User: How does a small helical protein grip a site where exposed hydrophobic side chains lie among charged ones, spread over strands, a helix and a proline-rich tail? The target is UPF0250 protein CMK43_07950 from Cellvibrionales, and the binder is an 89-residue minibinder.

Target sequence: MRETPPLLEFPCSYPIKILGEKNPDLREQIVSVIKKHSSTFDDQLTKIRQSRKGRWQSITIVLHATGEHQIKAIYDDLSHNPLVRMVL

Starting binder: GNRTLIPIILYNLFRSLKKLAEKLERQGNPSAKELREIRKDLREFDKSKPDPSELRHVIRELRRVAKKTPHEEVREVLEEAIEVLEEYV

Folding the sequences together gives this model.
């Protein structure tokens, strides 16, 4: 797997999974980032799962992705959040 | 189905492991090297075909690092990543 993104045709449905610390503010912080970069984001598709040990949250959003720059900007913004440990 | 998402997930993991390894390196944490080795394996995978065997290989490598690392914080993050990845196999 090279460092370039996969070859995608835009627009497309693009799931993003965020692994973060269990914190009641995390979902809203993630949603705020997504809405900053997407006018068509449907938060009703967002799913939250707790880890088996309960220390982490897995938050899945579905982005209506319109381009590589949009996806990269979202990942960069999420990476600056101290509650976010990985974005998949 | 879910197999069409595997290349996207592997790409996201590849990028996320870079950021995690950079954070660990700044902390002087030797697990950074192990994560960079997993990224080298990921670099060789065929991105054009969804392949659950590639995802299972990555999960196994992440488990190996999580089991070996003396650092609980690294182990916990890798175990959570494994949990997410297992949804797709």
């Amino acid at each position: 797997m090279r460092e370039t993104p996969p070859l995608l045709e835009f627009p497309c449905s693009y799931p993003i999974k965020i692994l973060g610390e269990k914190n009641p503010d995390l979902r809203e912080q993630i949603v705020s980032v997504i809405k900053k970069h997407s006018s068509t984001f449907d938060d009703q598709l967002t799913k939250i799962r707790q880890s088996r040990k309960g220390r982490w949250q897995s938050i899945t959003i579905v982005l209506h992705a319109t381009g590589e720059h949009q996806i990269k900007a979202i990942y960069d913004d999420l990476s600056h959040n101290p509650l976010v440990r990985m974005v998949l | 189905g879910n197999r069409t998402l595997i290349p996207i997930i592997l790409y996201n993991l590849f990028r996320s492991l870079k950021k995690l390894a950079e954070k660990l390196e700044r902390q002087g944490n030797p697990s950074a090297k192990e994560l960079r080795e997993i990224r080298k394996d990921l670099r060789e995978f065929d991105k054009s075909k969804p392949d659950p065997s590639e995802l299972r290989h990555v999960i196994r490598e992440l488990r190996r690092v999580a089991k070996k690392t003396p650092h609980e914080e690294v182990r916990e993050v890798l175990e959570e990543a494994i949990e997410v990845l297992e949804e797709y196999v």

Model: It has to cover the greasy patches while leaving nearby polar groups with partners or water. In the starting model, the binder's first helix lies against the target's tail, Tyr14, Tyr75 and Leu88. Its second helix reaches the tip of that tail, and its fourth meets target Lys17, Arg55 and Trp56. All structures and binding effects here come from computation, not experiment.

User: The first trial is p.Arg43Lys, in the binder's second helix. What happens?

Model: Predicted affinity is essentially unchanged. Arg43 rests against target Met1, hydrogen-bonds to it through the backbone and forms a salt bridge with target Glu3. Lysine keeps the charge but no lasting contact, suggesting that this hold on the tail adds little. The starting binder remains the best design so far.

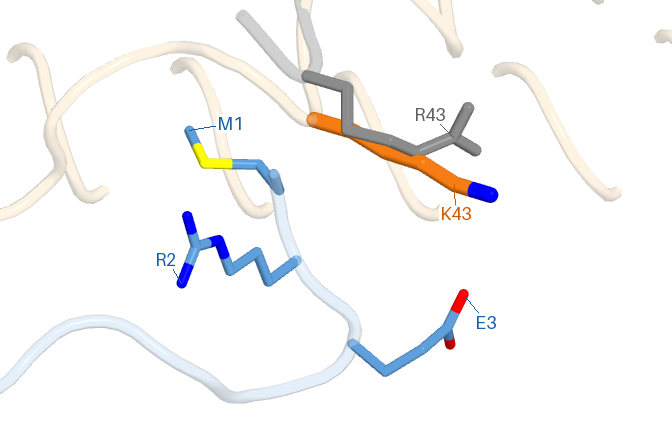
The p.Arg43Lys edit near target Met1, Arg2 and Glu3, with the old side chain gray, the new one orange and target residues blue. Throughout, dashed lines are the polar contacts of just the one model drawn; the text counts only contacts that most of the models share.

User: What about p.Glu72Gln, in the fourth helix?

Model: It performs about equally in silico and is not kept. Removing the charge trades a salt bridge with target Arg55 for glancing contact with Arg55 and neighboring Lys53. Elsewhere, binder Ser16 replaces Asn12 as the hydrogen-bond partner of target Tyr75. The salt bridge appears dispensable.

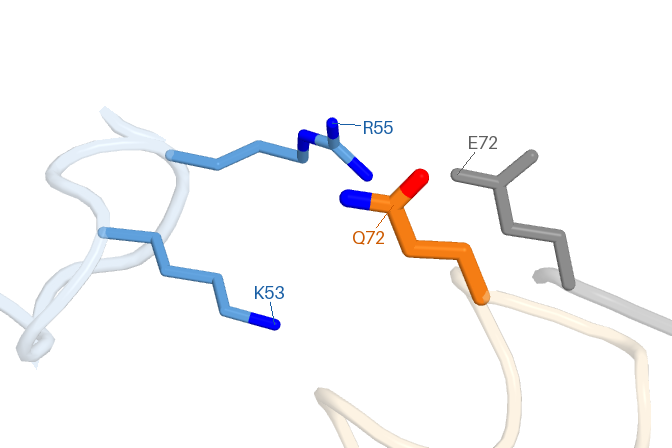
The p.Glu72Gln edit beside target Lys53 and Arg55.

User: And p.Lys19Arg, in the first helix?

Model: No real change in affinity is expected, so lysine stays. Lys19 pairs with target Asp76 and leans on Ser79. Arginine loses that pairing but keeps the packing and hydrogen-bonds to the target's Ser79 backbone and His80. One set of polar contacts may simply offset the other.

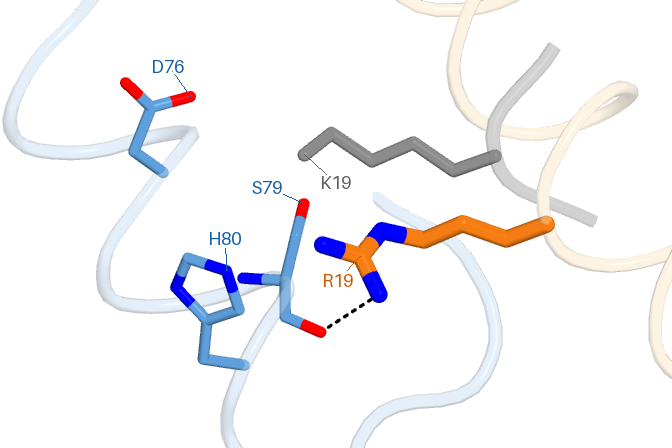
The p.Lys19Arg edit with target Asp76, Ser79 and His80.

User: How does p.Arg39Tyr fare, in the second helix?

Model: Predicted affinity holds steady, and the edit is dropped. Neither residue touches the target consistently, which may be why swapping a charge for an aromatic ring matters so little.

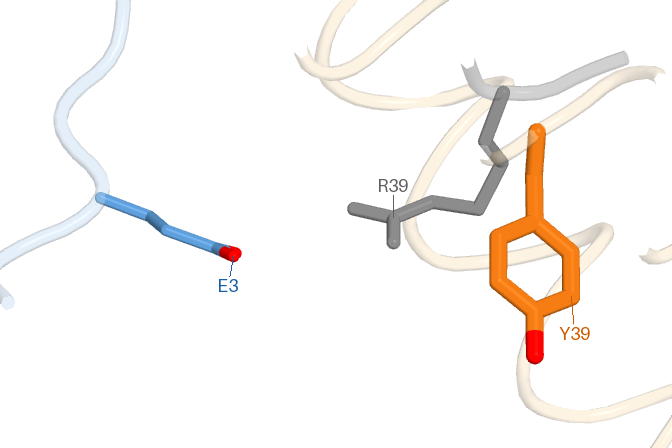
The p.Arg39Tyr edit, shown with target Glu3.

User: What does p.Leu17Arg do, in the first helix?

Model: It is expected to reduce affinity sharply and is discarded. Leu17 only grazes target Met86, yet with arginine the binder has no reliably predicted placement. Leucine may support the binder's own helix packing, where a charge would be costly to bury.

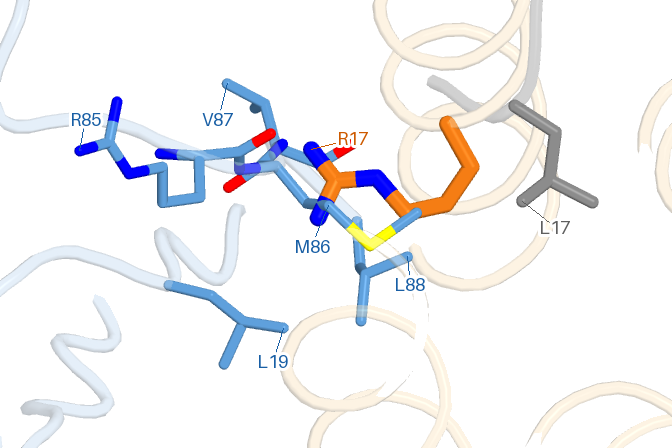
The p.Leu17Arg variant laid onto the earlier design's pose, with target Leu19, Arg85, Met86, Val87 and Leu88.

User: Next is p.Glu76Asp, in the fourth helix.

Model: The two are about level in silico, so glutamate stays. The shorter aspartate retains the salt bridge with target Arg55 but gives up packing against Arg55 and Trp56. That extra reach seems unnecessary in this pose.

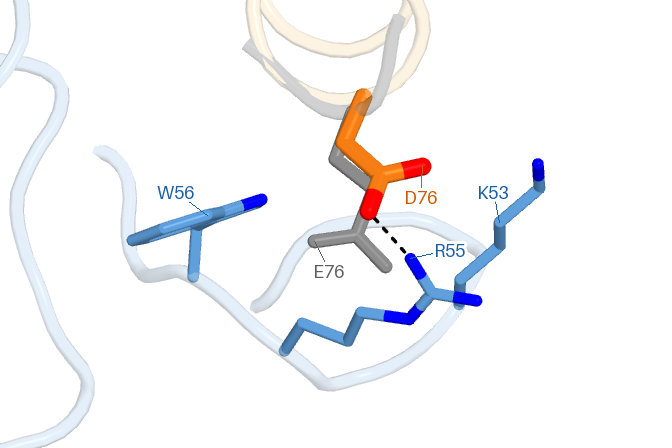
The p.Glu76Asp edit near target Lys53, Arg55 and Trp56.

User: What follows from p.Leu20Ala, in the first helix?

Model: Predicted affinity falls, and the edit is set aside. Leu20 just brushes target Met86, while the alanine variant has no dependable docking position. Trimming the side chain could leave a gap in the packing behind the interface, though the model cannot confirm that.

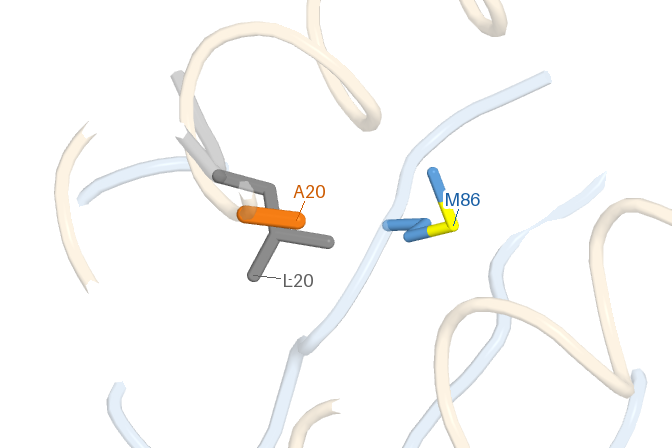
The p.Leu20Ala variant laid onto the earlier design's pose, with target Met86.

User: And the charge reversal p.Glu80Lys, in the fourth helix?

Model: Affinity is predicted to stay much the same, and the edit is not adopted. Glu80 sits against target Ser51 and Trp56, whereas lysine only skims target Leu19 and Ser58. Glutamate has no salt bridge to lose in this pose, which may explain the tolerance.

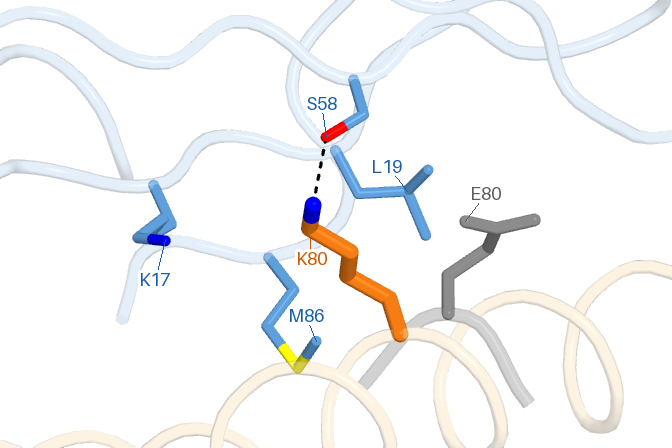
The p.Glu80Lys edit, with the old binder laid onto the new pose near target Lys17, Leu19, Ser58 and Met86.

User: What happens with p.Leu17Asn, in the first helix?

Model: It underperforms badly in silico and is dropped. Leucine's light touch on target Met86 again gives way to an uncertain placement. Since both large, charged arginine and smaller, neutral asparagine do poorly, the likely common cause is lost hydrophobic packing.

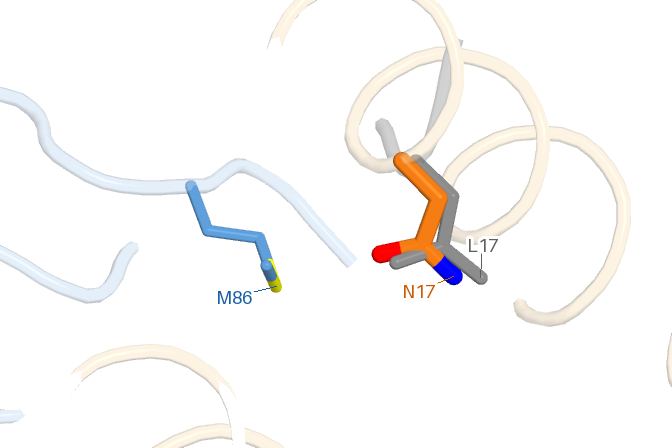
The p.Leu17Asn edit beside target Met86.

User: How about p.Glu83Asp, in the fourth helix?

Model: Predicted affinity hardly moves, so the starting binder is still the best design so far. Glu83 has no persistent target partner, and aspartate makes only marginal contact with target Arg49. Little is exchanged at this position.

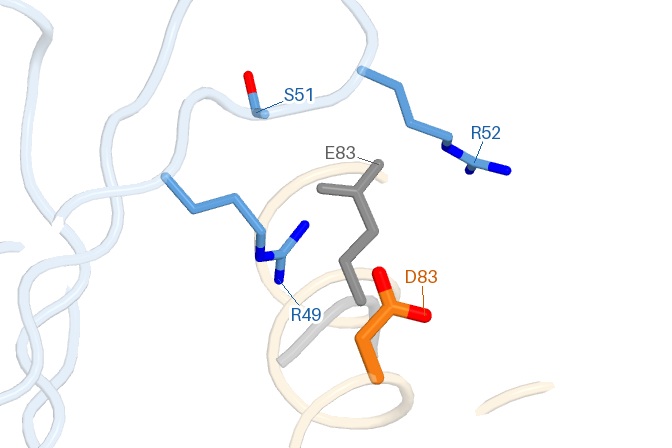
The p.Glu83Asp edit near target Arg49, Ser51 and Arg52.

User: What does p.Ile8Arg do, in the first helix?

Model: Predicted affinity rises greatly, making this the best design so far. Ile8 nestles against target Leu8 and Tyr14. Arginine preserves that packing, extends it to target Pro5, hydrogen-bonds to the Pro6 backbone and forms a salt bridge with Glu68. It plausibly suits the spot because its hydrocarbon stem covers the nonpolar surface while its charged tip finds partners beyond.

The pose also shifts. Among other changes, binder Glu80 now pairs with target Lys17, while binder Arg15 loses its salt bridge to target Asp76. The gain may therefore reflect more than arginine's own contacts.

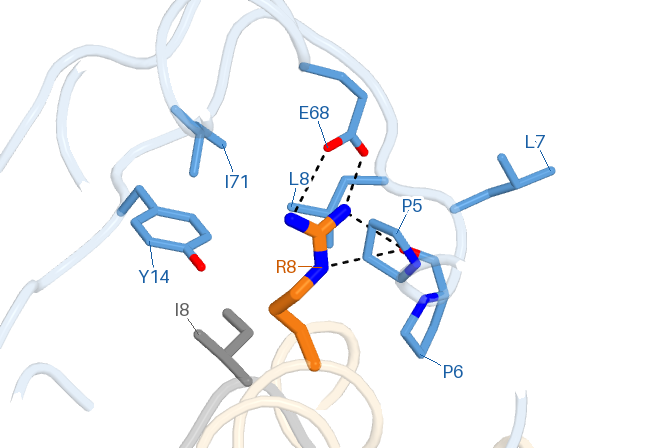
The p.Ile8Arg edit among target Pro5, Pro6, Leu7, Leu8, Tyr14, Glu68 and Ile71.

User: With Arg8 in place, what about p.Leu10Tyr in the same helix?

Model: A steep drop in affinity is predicted, so leucine stays. Leu10 makes faint contact with target Met1, and tyrosine makes no stable contact. Farther away, binder Glu72 leaves target Trp56 and binder Glu80 loses a hydrogen bond to target Ser58, although other contacts form. These changes do not clearly explain the drop; the bulkier ring may disturb the binder's own packing.

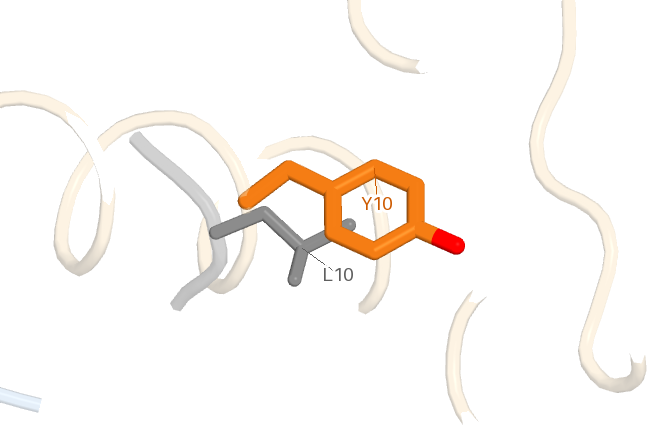
The p.Leu10Tyr edit, with the old binder laid onto the new pose and no target residue close enough to draw.

User: And p.Phe14His, also in the first helix?

Model: It outperforms the best design so far in silico and takes its place, keeping Arg8. Both rings lie against target Met1, and binder Asp46 now joins them there. A smaller, more polar ring may suit this spot by the tail's tip, but the contacts change too little to settle the reason.

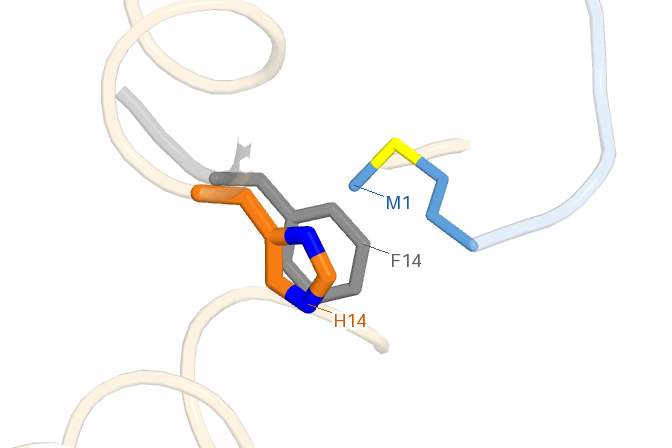
The p.Phe14His edit beside target Met1.

User: With Arg8 and His14, how does p.Tyr11Phe fare in that helix?

Model: The edit is expected to reduce affinity and is not kept. Tyr11 lies along target Met1, Thr4, Pro5 and Pro6. Without the hydroxyl, the ring trades Met1 for target Arg2 and Glu3. Despite some new contacts elsewhere, binder Leu5 loses its packing on target Pro15, and binder Asn12 and Leu13 lose theirs on target Leu88. The hydroxyl may help seat the helix, although no hydrogen bond from it is evident.

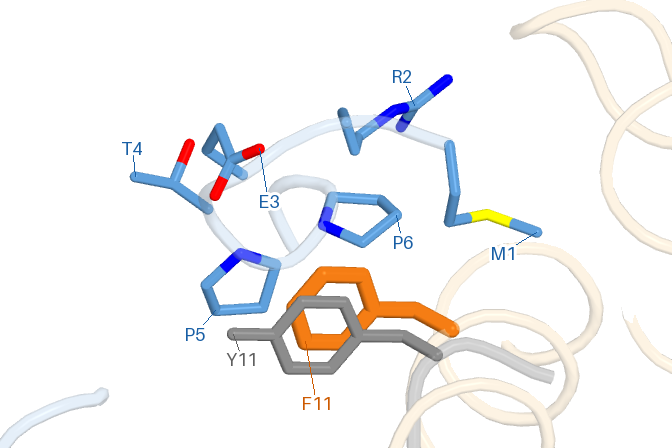
The p.Tyr11Phe edit along target Met1 through Pro6.

User: What about p.Arg15Lys, one turn along?

Model: Predicted affinity is about the same, so arginine stays. In the current pose neither side chain holds on to the target, and the charge is conserved. A distant salt bridge between binder Glu79 and target Arg52 disappears at no apparent cost.

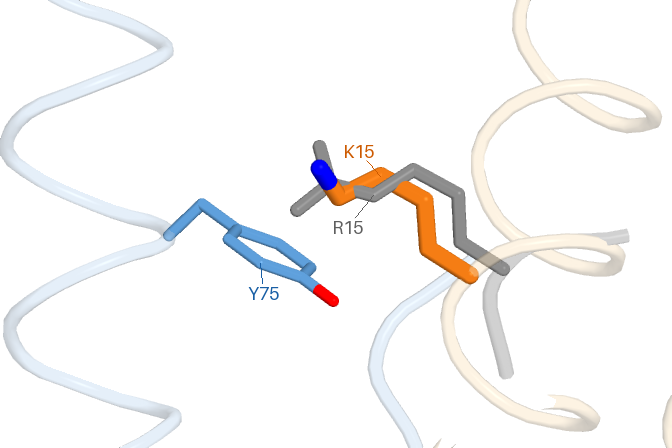
The p.Arg15Lys edit, shown with target Tyr75.

User: And p.Lys47Ala, in the loop after the second helix?

Model: It underperforms in silico and is left out. Lys47 touches target Met1 in the starting model, but by now neither it nor alanine has a lasting target partner. The contacts do not explain this result.

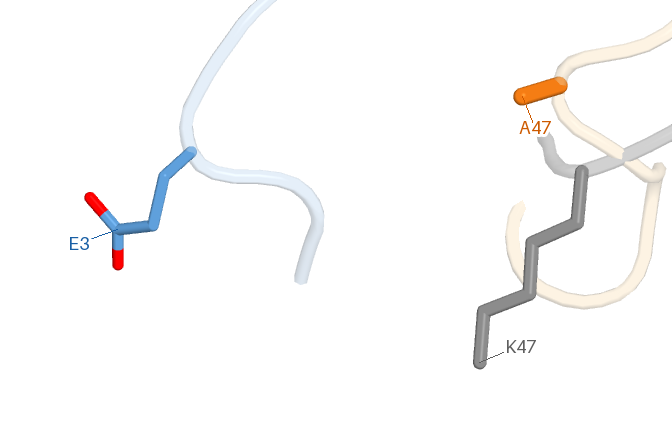
The p.Lys47Ala edit, shown with target Glu3.

User: Which design is best overall?

Model: The one carrying p.Ile8Arg and p.Phe14His. It far outperforms the starting binder in silico, and its interface is predicted with confidence.

Final binder: GNRTLIPRILYNLHRSLKKLAEKLERQGNPSAKELREIRKDLREFDKSKPDPSELRHVIRELRRVAKKTPHEEVREVLEEAIEVLEEYV

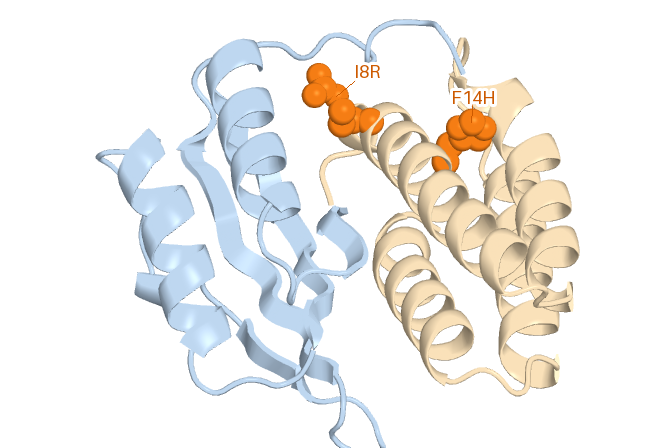
The whole final complex, with the target pale blue, the binder pale orange and the side chains that differ from the start as orange spheres.

User: So what does this target want from a binder?

Model: The predictions favor a first helix fitted closely to the target's tail and the surface beside it. Binder position 8 does best with a long, positive side chain that can cover target Leu8 and Tyr14 and reach Glu68. Tyrosine is preferred to phenylalanine at binder position 11, against the tail's prolines, and histidine to phenylalanine at 14, beside target Met1. Binder Leu5, Asn12 and Leu13 complete this face against target Pro15, Tyr75 and Leu88, though none is edited here.

On the fourth helix, binder Val77 and Val84 supply nonpolar packing against target Leu19, Met86 and Leu88, while glutamates meet target Lys17, Arg49, Arg52, Arg55 and Arg85. Individual edits to these acids make little predicted difference in the starting pose, but they are untested after the shift.

The predictions also favor keeping binder Leu10, Leu17, Leu20 and Lys47, despite their scant contact with the target. That means avoiding a bulky tyrosine at 10, polar or charged residues at 17, and truncation to alanine at 20 or 47.